Substitutions in a minibinder against dihydroneopterin aldolase

Target, dihydroneopterin aldolase: MRYSITKEWKNPGAPLADTVLIEGLVVETVVGVYDWEREVTQSLVIDLEMAWDNRVPGKTDEVADALDYAAVSTRVESCLQTLRPKLLEYGAEVLAKTLQDEFGISWLRLAIRKPGAVPAAKAVGVQIERGEKTETGAR

Starting binder, 66 residues: DEEEEEEEEIERMIAQFLYNMRKQLQKLEEMIENGESEEEVEKERQKIERVMEVFLKELRKMLEQQ

Folding the sequences together gives this model.
Amino acid sequence: MRYSITKEWKNPGAPLADTVLIEGLVVETVVGVYDWEREVTQSLVIDLEMAWDNRVPGKTDEVADALDYAAVSTRVESCLQTLRPKLLEYGAEVLAKTLQDEFGISWLRLAIRKPGAVPAAKAVGVQIERGEKTETGAR
Amino acid sequence: DEEEEEEEEIERMIAQFLYNMRKQLQKLEEMIENGESEEEVEKERQKIERVMEVFLKELRKMLEQQ
């Protein structure tokens, strides 16, 4: 879809709008810059929106055509637990690249939230968007 | 000013530590209510004590820098 637009569509149709969602994924990992934070795991809350052409699995009803969100969830956990990031920004950046490279995700929006960092707030966090929305799926 | 900024940072760290400590104590309380072994409960208590010691050392260091 994306590039074919230079041949057949002057202004390519809307970028792939379909996504796969993972919302509220809790990951226990070491995070933060304080010395005491390096001694304890804390709960990070992950929201992910990942570009994926759901039309294919929607037609075939074949598991192999769908983005394996269970595998993505497991990888999110292992990535952050290995990384033990000091900054949420760094955790988000490494995680985004990891998921895009390993699952063939052309675009994603990722939020990582850390409860308790500001007394008056339920949580604080970072949200990033990486990549270009193109058709993915059987990539 | 610089002194006020340092005091605000210390207050933020304390608030974050207290939030985490509350979660840790809740976990310990749940372990006791669920009947986990004395060995597992003691191990968790020791983790909490270690984090407290690290926090107090860190807090003292920050206060000495004021």
């Amino acid at each position: 879809m994306r590039y074919s637009i230079t041949k057949e569509w002057k202004n390519p149709g809307a970028p792939l709008a379909d996504t796969v969602l993972i919302e509220g994924l809790v990951v226990e990992t070491v995070v933060g810059v304080y010395d005491w934070e390096r001694e304890v795991t804390q709960s990070l809350v992950i929201d992910l929106e990942m570009a994926w052409d759901n039309r294919v699995p929607g037609k075939t009803d074949e598991v192999a055509d769908a983005l394996d969100y269970a595998a993505v969830s497991t990888r999110v956990e292992s990535c952050l637990q290995t990384l033990r990031p000091k900054l949420l920004e760094y955790g988000a950046e490494v995680l985004a690249k990891t998921l895009q490279d390993e699952f063939g995700i052309s675009w994603l929006r990722l939020a990582i939230r850390k409860p308790g960092a500001v007394p008056a707030a339920k949580a604080v966090g970072v949200q990033i968007e990486r990549g270009e929305k193109t058709e993915t799926g059987a990539r | 000013d610089e002194e006020e900024e340092e005091e605000e940072e210390i207050e933020r760290m304390i608030a974050q530590f207290l939030y985490n400590m509350r979660k840790q104590l809740q976990k310990l309380e749940e372990m006791i209510e669920n009947g986990e072994s004395e060995e597992e409960v003691e191990k968790e208590r020791q983790k909490i004590e270690r984090v407290m010691e690290v926090f107090l050392k860190e807090l003292r260091k920050m206060l000495e820098q004021q």

The site runs from target Tyr34 through a short helix bearing Asp35, Trp36 and Glu39 to Val40, and takes in a second loop with Pro115, Gly116, Ala117 and Pro119. The binder's first helix touches both segments, while its second lies against the short helix. Every structure and binding outcome here comes from computational prediction, with nothing measured. Each candidate is made from and compared with the reference, the best design so far, initially the starting binder.

Candidate 1. With N20S/K43R/K61E, predicted binding is stronger. Binder Ser20 rests against target Trp36 as Asn20 does, and binder Gln24 gains contact with target Val40. Position 43 stays off the interface. Binder Glu61 replaces a salt bridge to target Asp35 with a like-charge pairing, normally unfavorable, so the contacts explain the gain poorly. All three substitutions enter the reference.

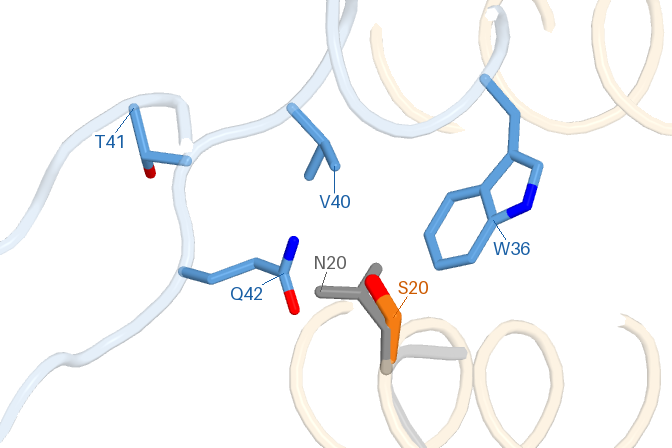
N20S, with the old side chain gray, the new one orange, and target Trp36, Val40, Thr41 and Gln42 blue. The close-ups each come from a single predicted structure, whose polar contacts are dashed; the description keeps to bonds found in a majority of the models.

Candidate 2. Q16H/Y19E/E58A is predicted to bind far more weakly. In the reference, binder Gln16 touches target Trp36 and Ala117, Tyr19 covers target Pro115 and Gly116, and Glu58 hydrogen-bonds to the target backbone at Asp35 and Trp36. The candidate cannot be placed reliably on the target, so its contacts are unknown and no one substitution can be blamed.

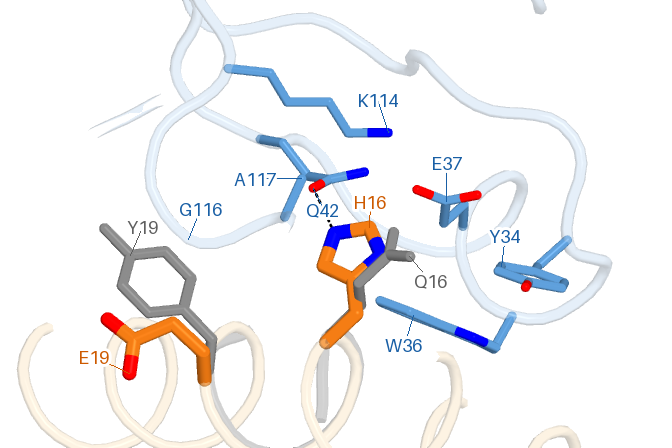
Q16H and Y19E, with target residues including Trp36, Gly116 and Ala117.

Candidate 3. Y19M/Q24R/R50N weakens predicted binding. Binder Met19 only grazes target Gly116, where the tyrosine ring covers both it and Pro115. Asn50 reduces the salt bridge with target Glu39 to a hydrogen bond. Arg24 adds a hydrogen bond to the backbone of target Thr41, apparently too little to compensate, and the reference stands.

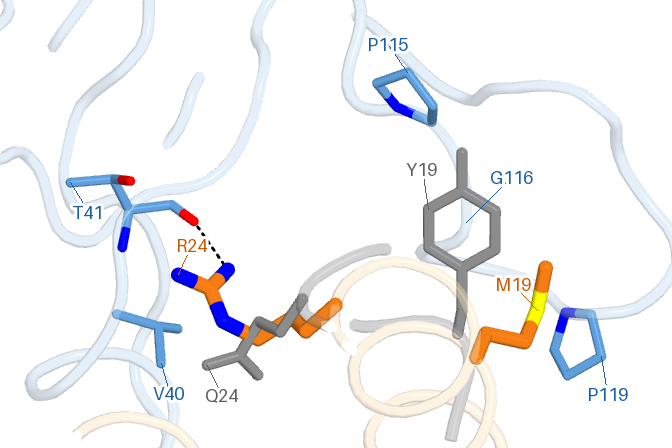
Y19M and Q24R, with target Val40, Thr41, Pro115, Gly116 and Pro119.

Candidate 4. M52E leaves predicted binding about the same. Neither methionine nor glutamate at this second-helix position has a lasting contact with the target, which probably explains why the charge is tolerated. The substitution is not kept.

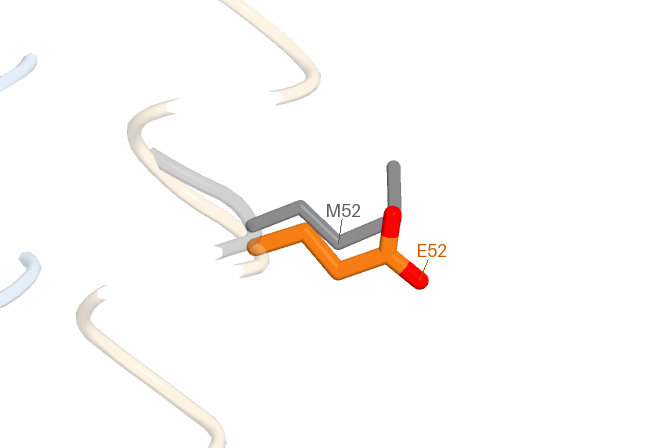
M52E, with no target residue near enough to draw.

Candidate 5. Q16H/K47I is predicted to bind more tightly. Binder His16 keeps the glutamine's contacts with target Trp36 and Ala117, adds Gly116, and hydrogen-bonds to target Gln42. A flat ring with polar nitrogens plausibly suits a spot offering both packing and a polar partner. Ile47 brushes target Glu39 and Val40, where lysine makes no steady contact. Binder Gln24 also gains a hydrogen bond to the backbone of target Thr41, and Arg50 packs against target Glu39. Both substitutions are carried forward, their separate shares unknown.

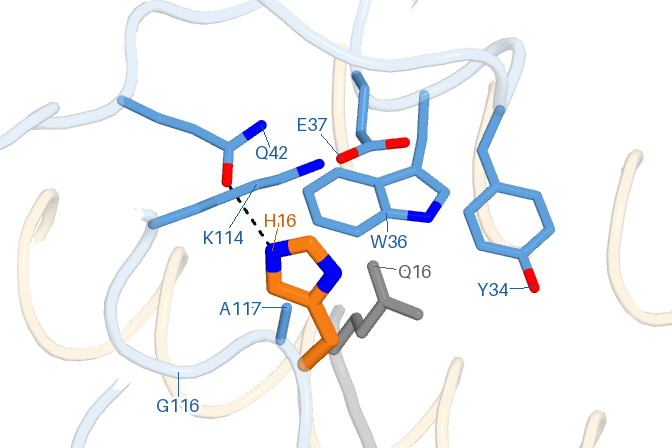
Q16H, with target residues including Trp36, Gln42, Gly116 and Ala117.

Candidate 6. With S20V, predicted binding is stronger. Serine at this first-helix position touches only target Trp36, whereas valine also reaches Val40 and Gln42. Its branched, nonpolar side chain probably fills space that serine leaves open. The gain belongs to this single substitution, which joins the reference.

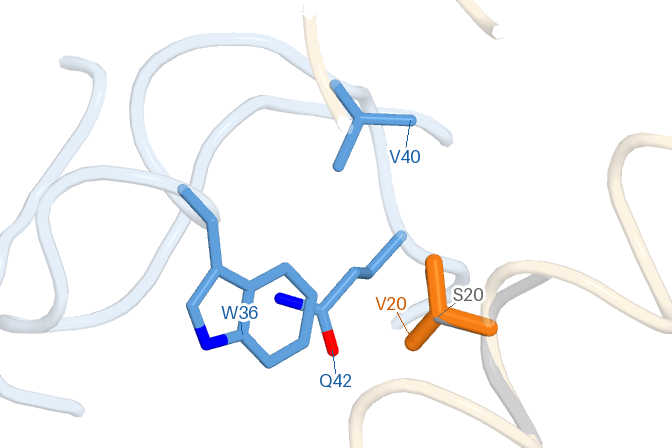
S20V, with target Trp36, Val40 and Gln42.

Candidate 7. For H16T/E58Y, predicted binding is much weaker. Binder Thr16 retains target Trp36 but loses Gly116, Ala117 and the hydrogen bond to Gln42. Tyr58 touches only target Tyr34, giving up the glutamate's hydrogen bonds to the backbone of Asp35 and Trp36. A carboxylate suits the exposed backbone amides at the start of a helix, so both substitutions may contribute.

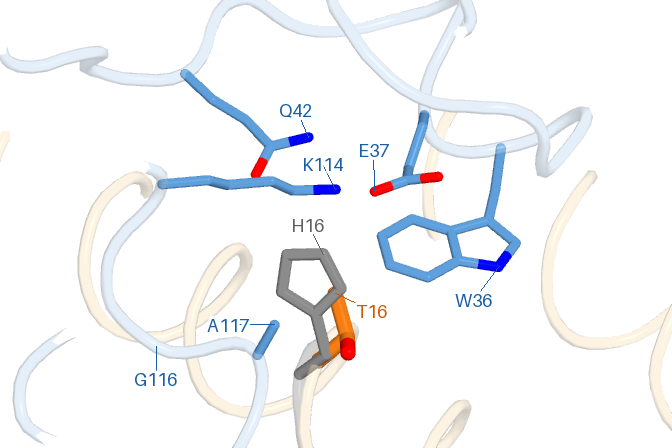
H16T, with target residues including Trp36, Gln42, Gly116 and Ala117.

Candidate 8. E9D/R12K/F55M is predicted to bind more weakly. The binder's shorter Asp9 loses the hydrogen bond to target Tyr34, and Lys12 loses the arginine's glancing contact with target Pro119. Met55 still meets target Trp36, though a flexible chain may fit the indole less well than a phenyl ring does.

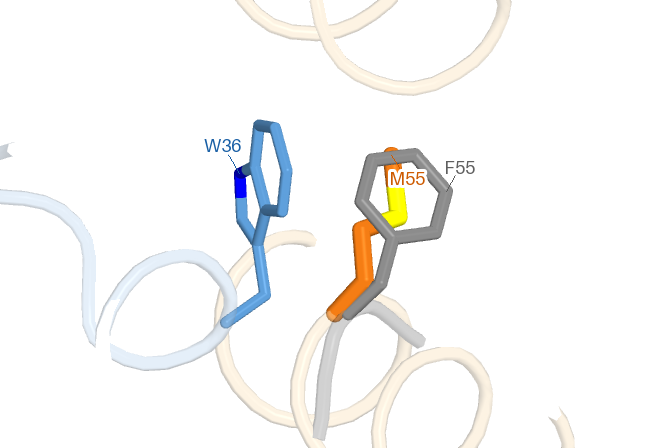
F55M beside target Trp36.

Candidate 9. Predicted binding is essentially unchanged by E9V. Binder Val9 only skims target Tyr34 and cannot form the glutamate's hydrogen bond. That bond therefore seems dispensable, and its loss alone is unlikely to explain candidate 8. The reference keeps Glu9.

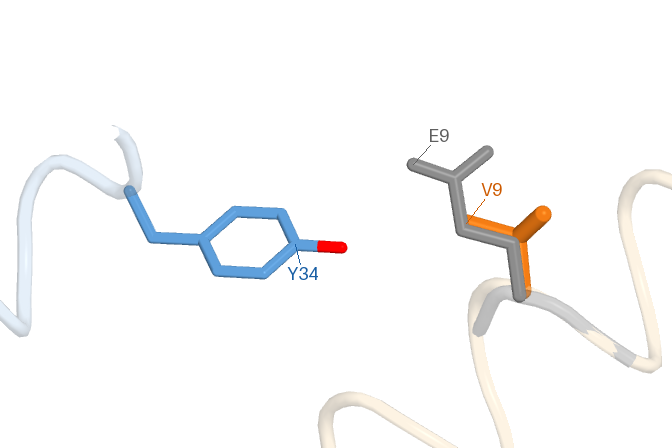
E9V beside target Tyr34.

Candidate 10. V51I/F55Y gives weaker predicted binding. Binder Ile51 keeps target Glu39 and Val40 but loses the valine's contact with Trp36, while Tyr55 stays against that tryptophan. The hydrogen bond from binder Gln24 to target Thr41 also disappears. Both side chains grow slightly, which suggests little spare room in this part of the interface.

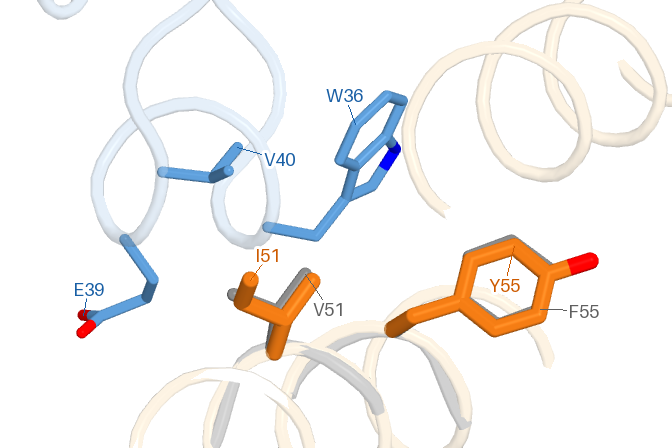
V51I and F55Y, with target Trp36, Glu39 and Val40.

Candidate 11. Y19Q/R50Y/V51H is predicted to bind much more weakly. Binder Gln19 scarcely reaches target Pro115 and Gly116, and Tyr50 touches target Glu39 without the arginine's salt bridge. His51 hydrogen-bonds to the backbone of target Glu39 but leaves Trp36. Binder Val20 and Gln24 both lose target Val40, and Gln24 its bond to Thr41, so the disturbance appears to spread beyond the substituted positions.

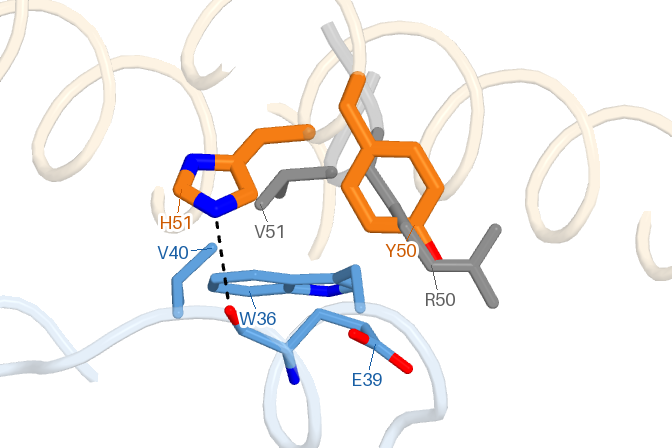
V51H and R50Y, with target Trp36, Glu39 and Val40.

Candidate 12. With E9K/A15R/F55N, predicted binding is weaker. Binder Lys9 loses the hydrogen bond to target Tyr34, while Arg15 and Asn55 keep their predecessors' partners, target Pro119 and Trp36. Since that bond seems dispensable, the small polar residue replacing Phe55 is a plausible cause, although the added positive charges could also matter.

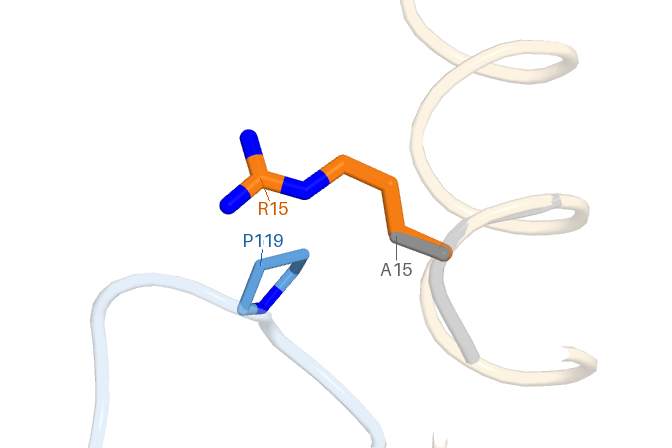
A15R beside target Pro119.

Candidate 13. E64A makes no appreciable difference to predicted binding. The position lies near the end of the binder's second helix, and neither side chain engages the target steadily. The reference is unchanged.

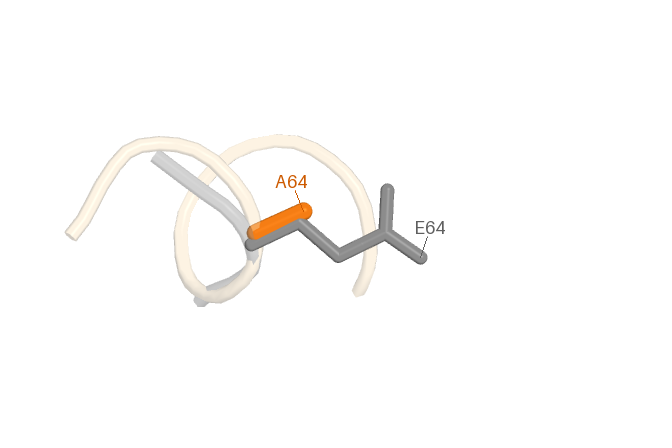
E64A, with no target residue close enough to show.

Candidate 14. M13N/H16S/V51A is predicted to bind more weakly. Binder Asn13 keeps target Tyr34 but trades the methionine's packing against Trp36 for a hydrogen bond. Ser16 retains only target Trp36, and Ala51 hardly reaches target Trp36, Glu39 or Val40. Binder Glu58 loses its bond to the target Trp36 backbone, though Glu9 gains packing against target Tyr34. The smaller side chains probably leave the tryptophan less well enclosed.

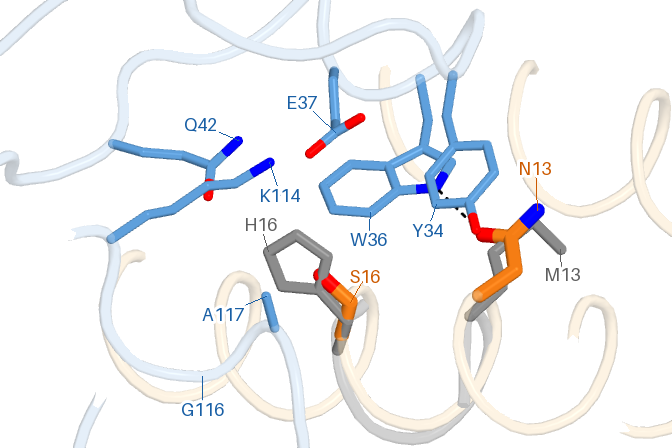
H16S and M13N, with target residues including Tyr34, Trp36 and Gln42.

Candidate 15. For A15L/I47W, predicted binding is far weaker. Binder Leu15 touches target Pro119 as alanine does. Trp47 makes more contact than isoleucine, lying against target Val40 and hydrogen-bonding to the backbone of Glu39. However, binder Arg50 loses both its packing and its salt bridge with target Glu39, and Val51 loses target Trp36. The bulky indole may displace more useful neighbors, though a cost from Leu15 is not excluded.

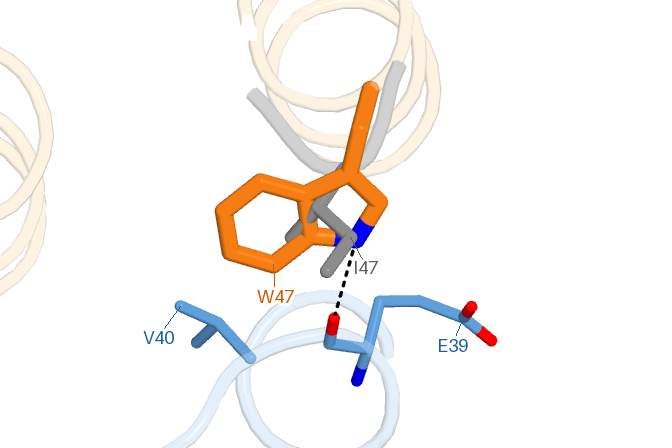
I47W, with target Glu39 and Val40.

Candidate 16. E36D is predicted to bind about as tightly as the reference. This binder loop residue keeps its charge and has no persistent target contact at either length. The substitution is not carried forward.

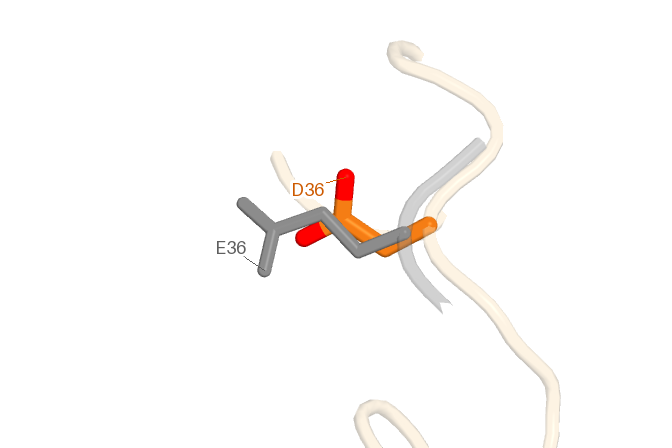
E36D, with no target residue within drawing range.

Candidate 17. Predicted binding is weaker with R12E/F17N/I47L. Binder Glu12 meets target Pro119 more fully than arginine does, and Leu47 grazes only target Glu39. Asn17 still touches target Trp36 but lacks the phenylalanine's broad nonpolar face, a possible source of the loss. Binder Gln24 also loses its bond to target Thr41, and Arg50 its packing against target Glu39.

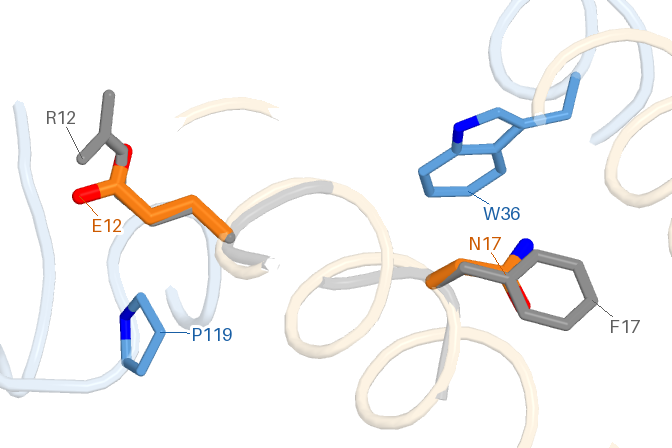
R12E and F17N, with target Trp36 and Pro119.

Candidate 18. Q24Y/F55Y is predicted to bind more weakly. Binder Tyr24 keeps the glutamine's contacts and adds a further hydrogen bond to target Thr41. Tyr55 remains on target Trp36, while Arg50 loses its packing against target Glu39. These contacts do not clearly explain the result. F55Y also appears in candidate 10, which hints that its hydroxyl is poorly accommodated, but it is never tested alone.

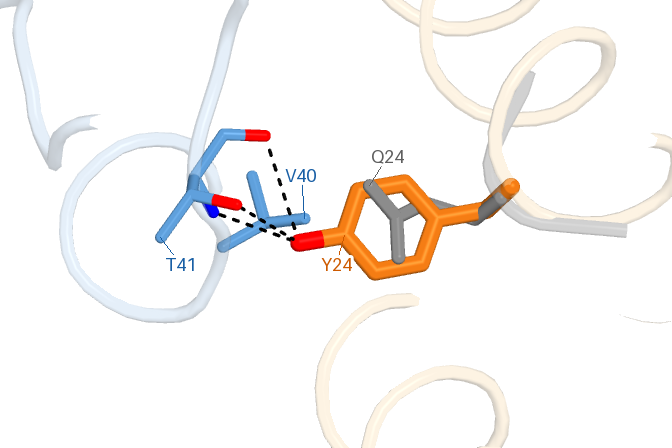
Q24Y, with target Val40 and Thr41.

The best design overall is candidate 6, which carries Q16H/N20V/K43R/K47I/K61E relative to the start. Its interface is modelled with confidence, and it is predicted to bind far more tightly than the starting binder.

Final binder: DEEEEEEEEIERMIAHFLYVMRKQLQKLEEMIENGESEEEVERERQIIERVMEVFLKELREMLEQQ

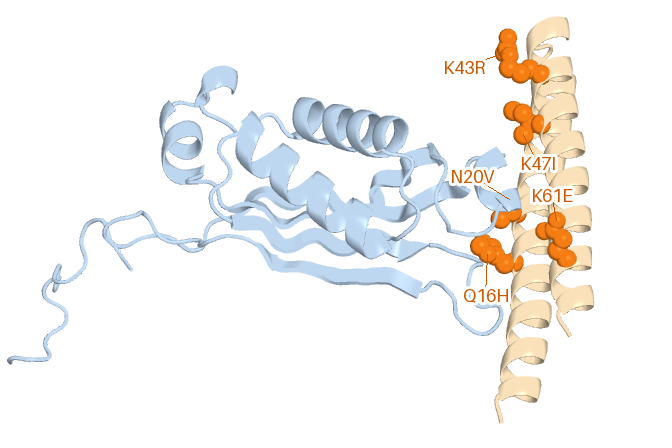
The whole final complex, with the target pale blue, the binder pale orange, and side chains that differ from the start as orange spheres.

The predictions favor a binder that encloses target Trp36 in closely fitting nonpolar side chains: Met13, Phe17 and Val20 from the first helix, and Val51, Val54 and Phe55 from the second. Valine at binder position 20, which also reaches target Val40 and Gln42, is the only gain isolated by a single substitution. The other preferences are inferred from contacts and combined changes. Toward the target's second loop, they point to rings: binder His16, which packs and also hydrogen-bonds to target Gln42, and Tyr19, which covers target Pro115 and Gly116.

Around this core, the favored design pairs binder Arg50 with target Glu39, Glu58 with the backbone of target Asp35 and Trp36, and Gln24 with the backbone of target Thr41. The single substitutions at binder positions 9, 36, 52 and 64 change little. The predictions argue against shrinking the side chains around target Trp36, replacing Phe17 or Phe55 with polar residues, removing the ring at 19, or adding bulk at 47 or 51. A new hydrogen bond is no assurance of stronger predicted binding when packing or the salt bridge to target Glu39 is lost along with it.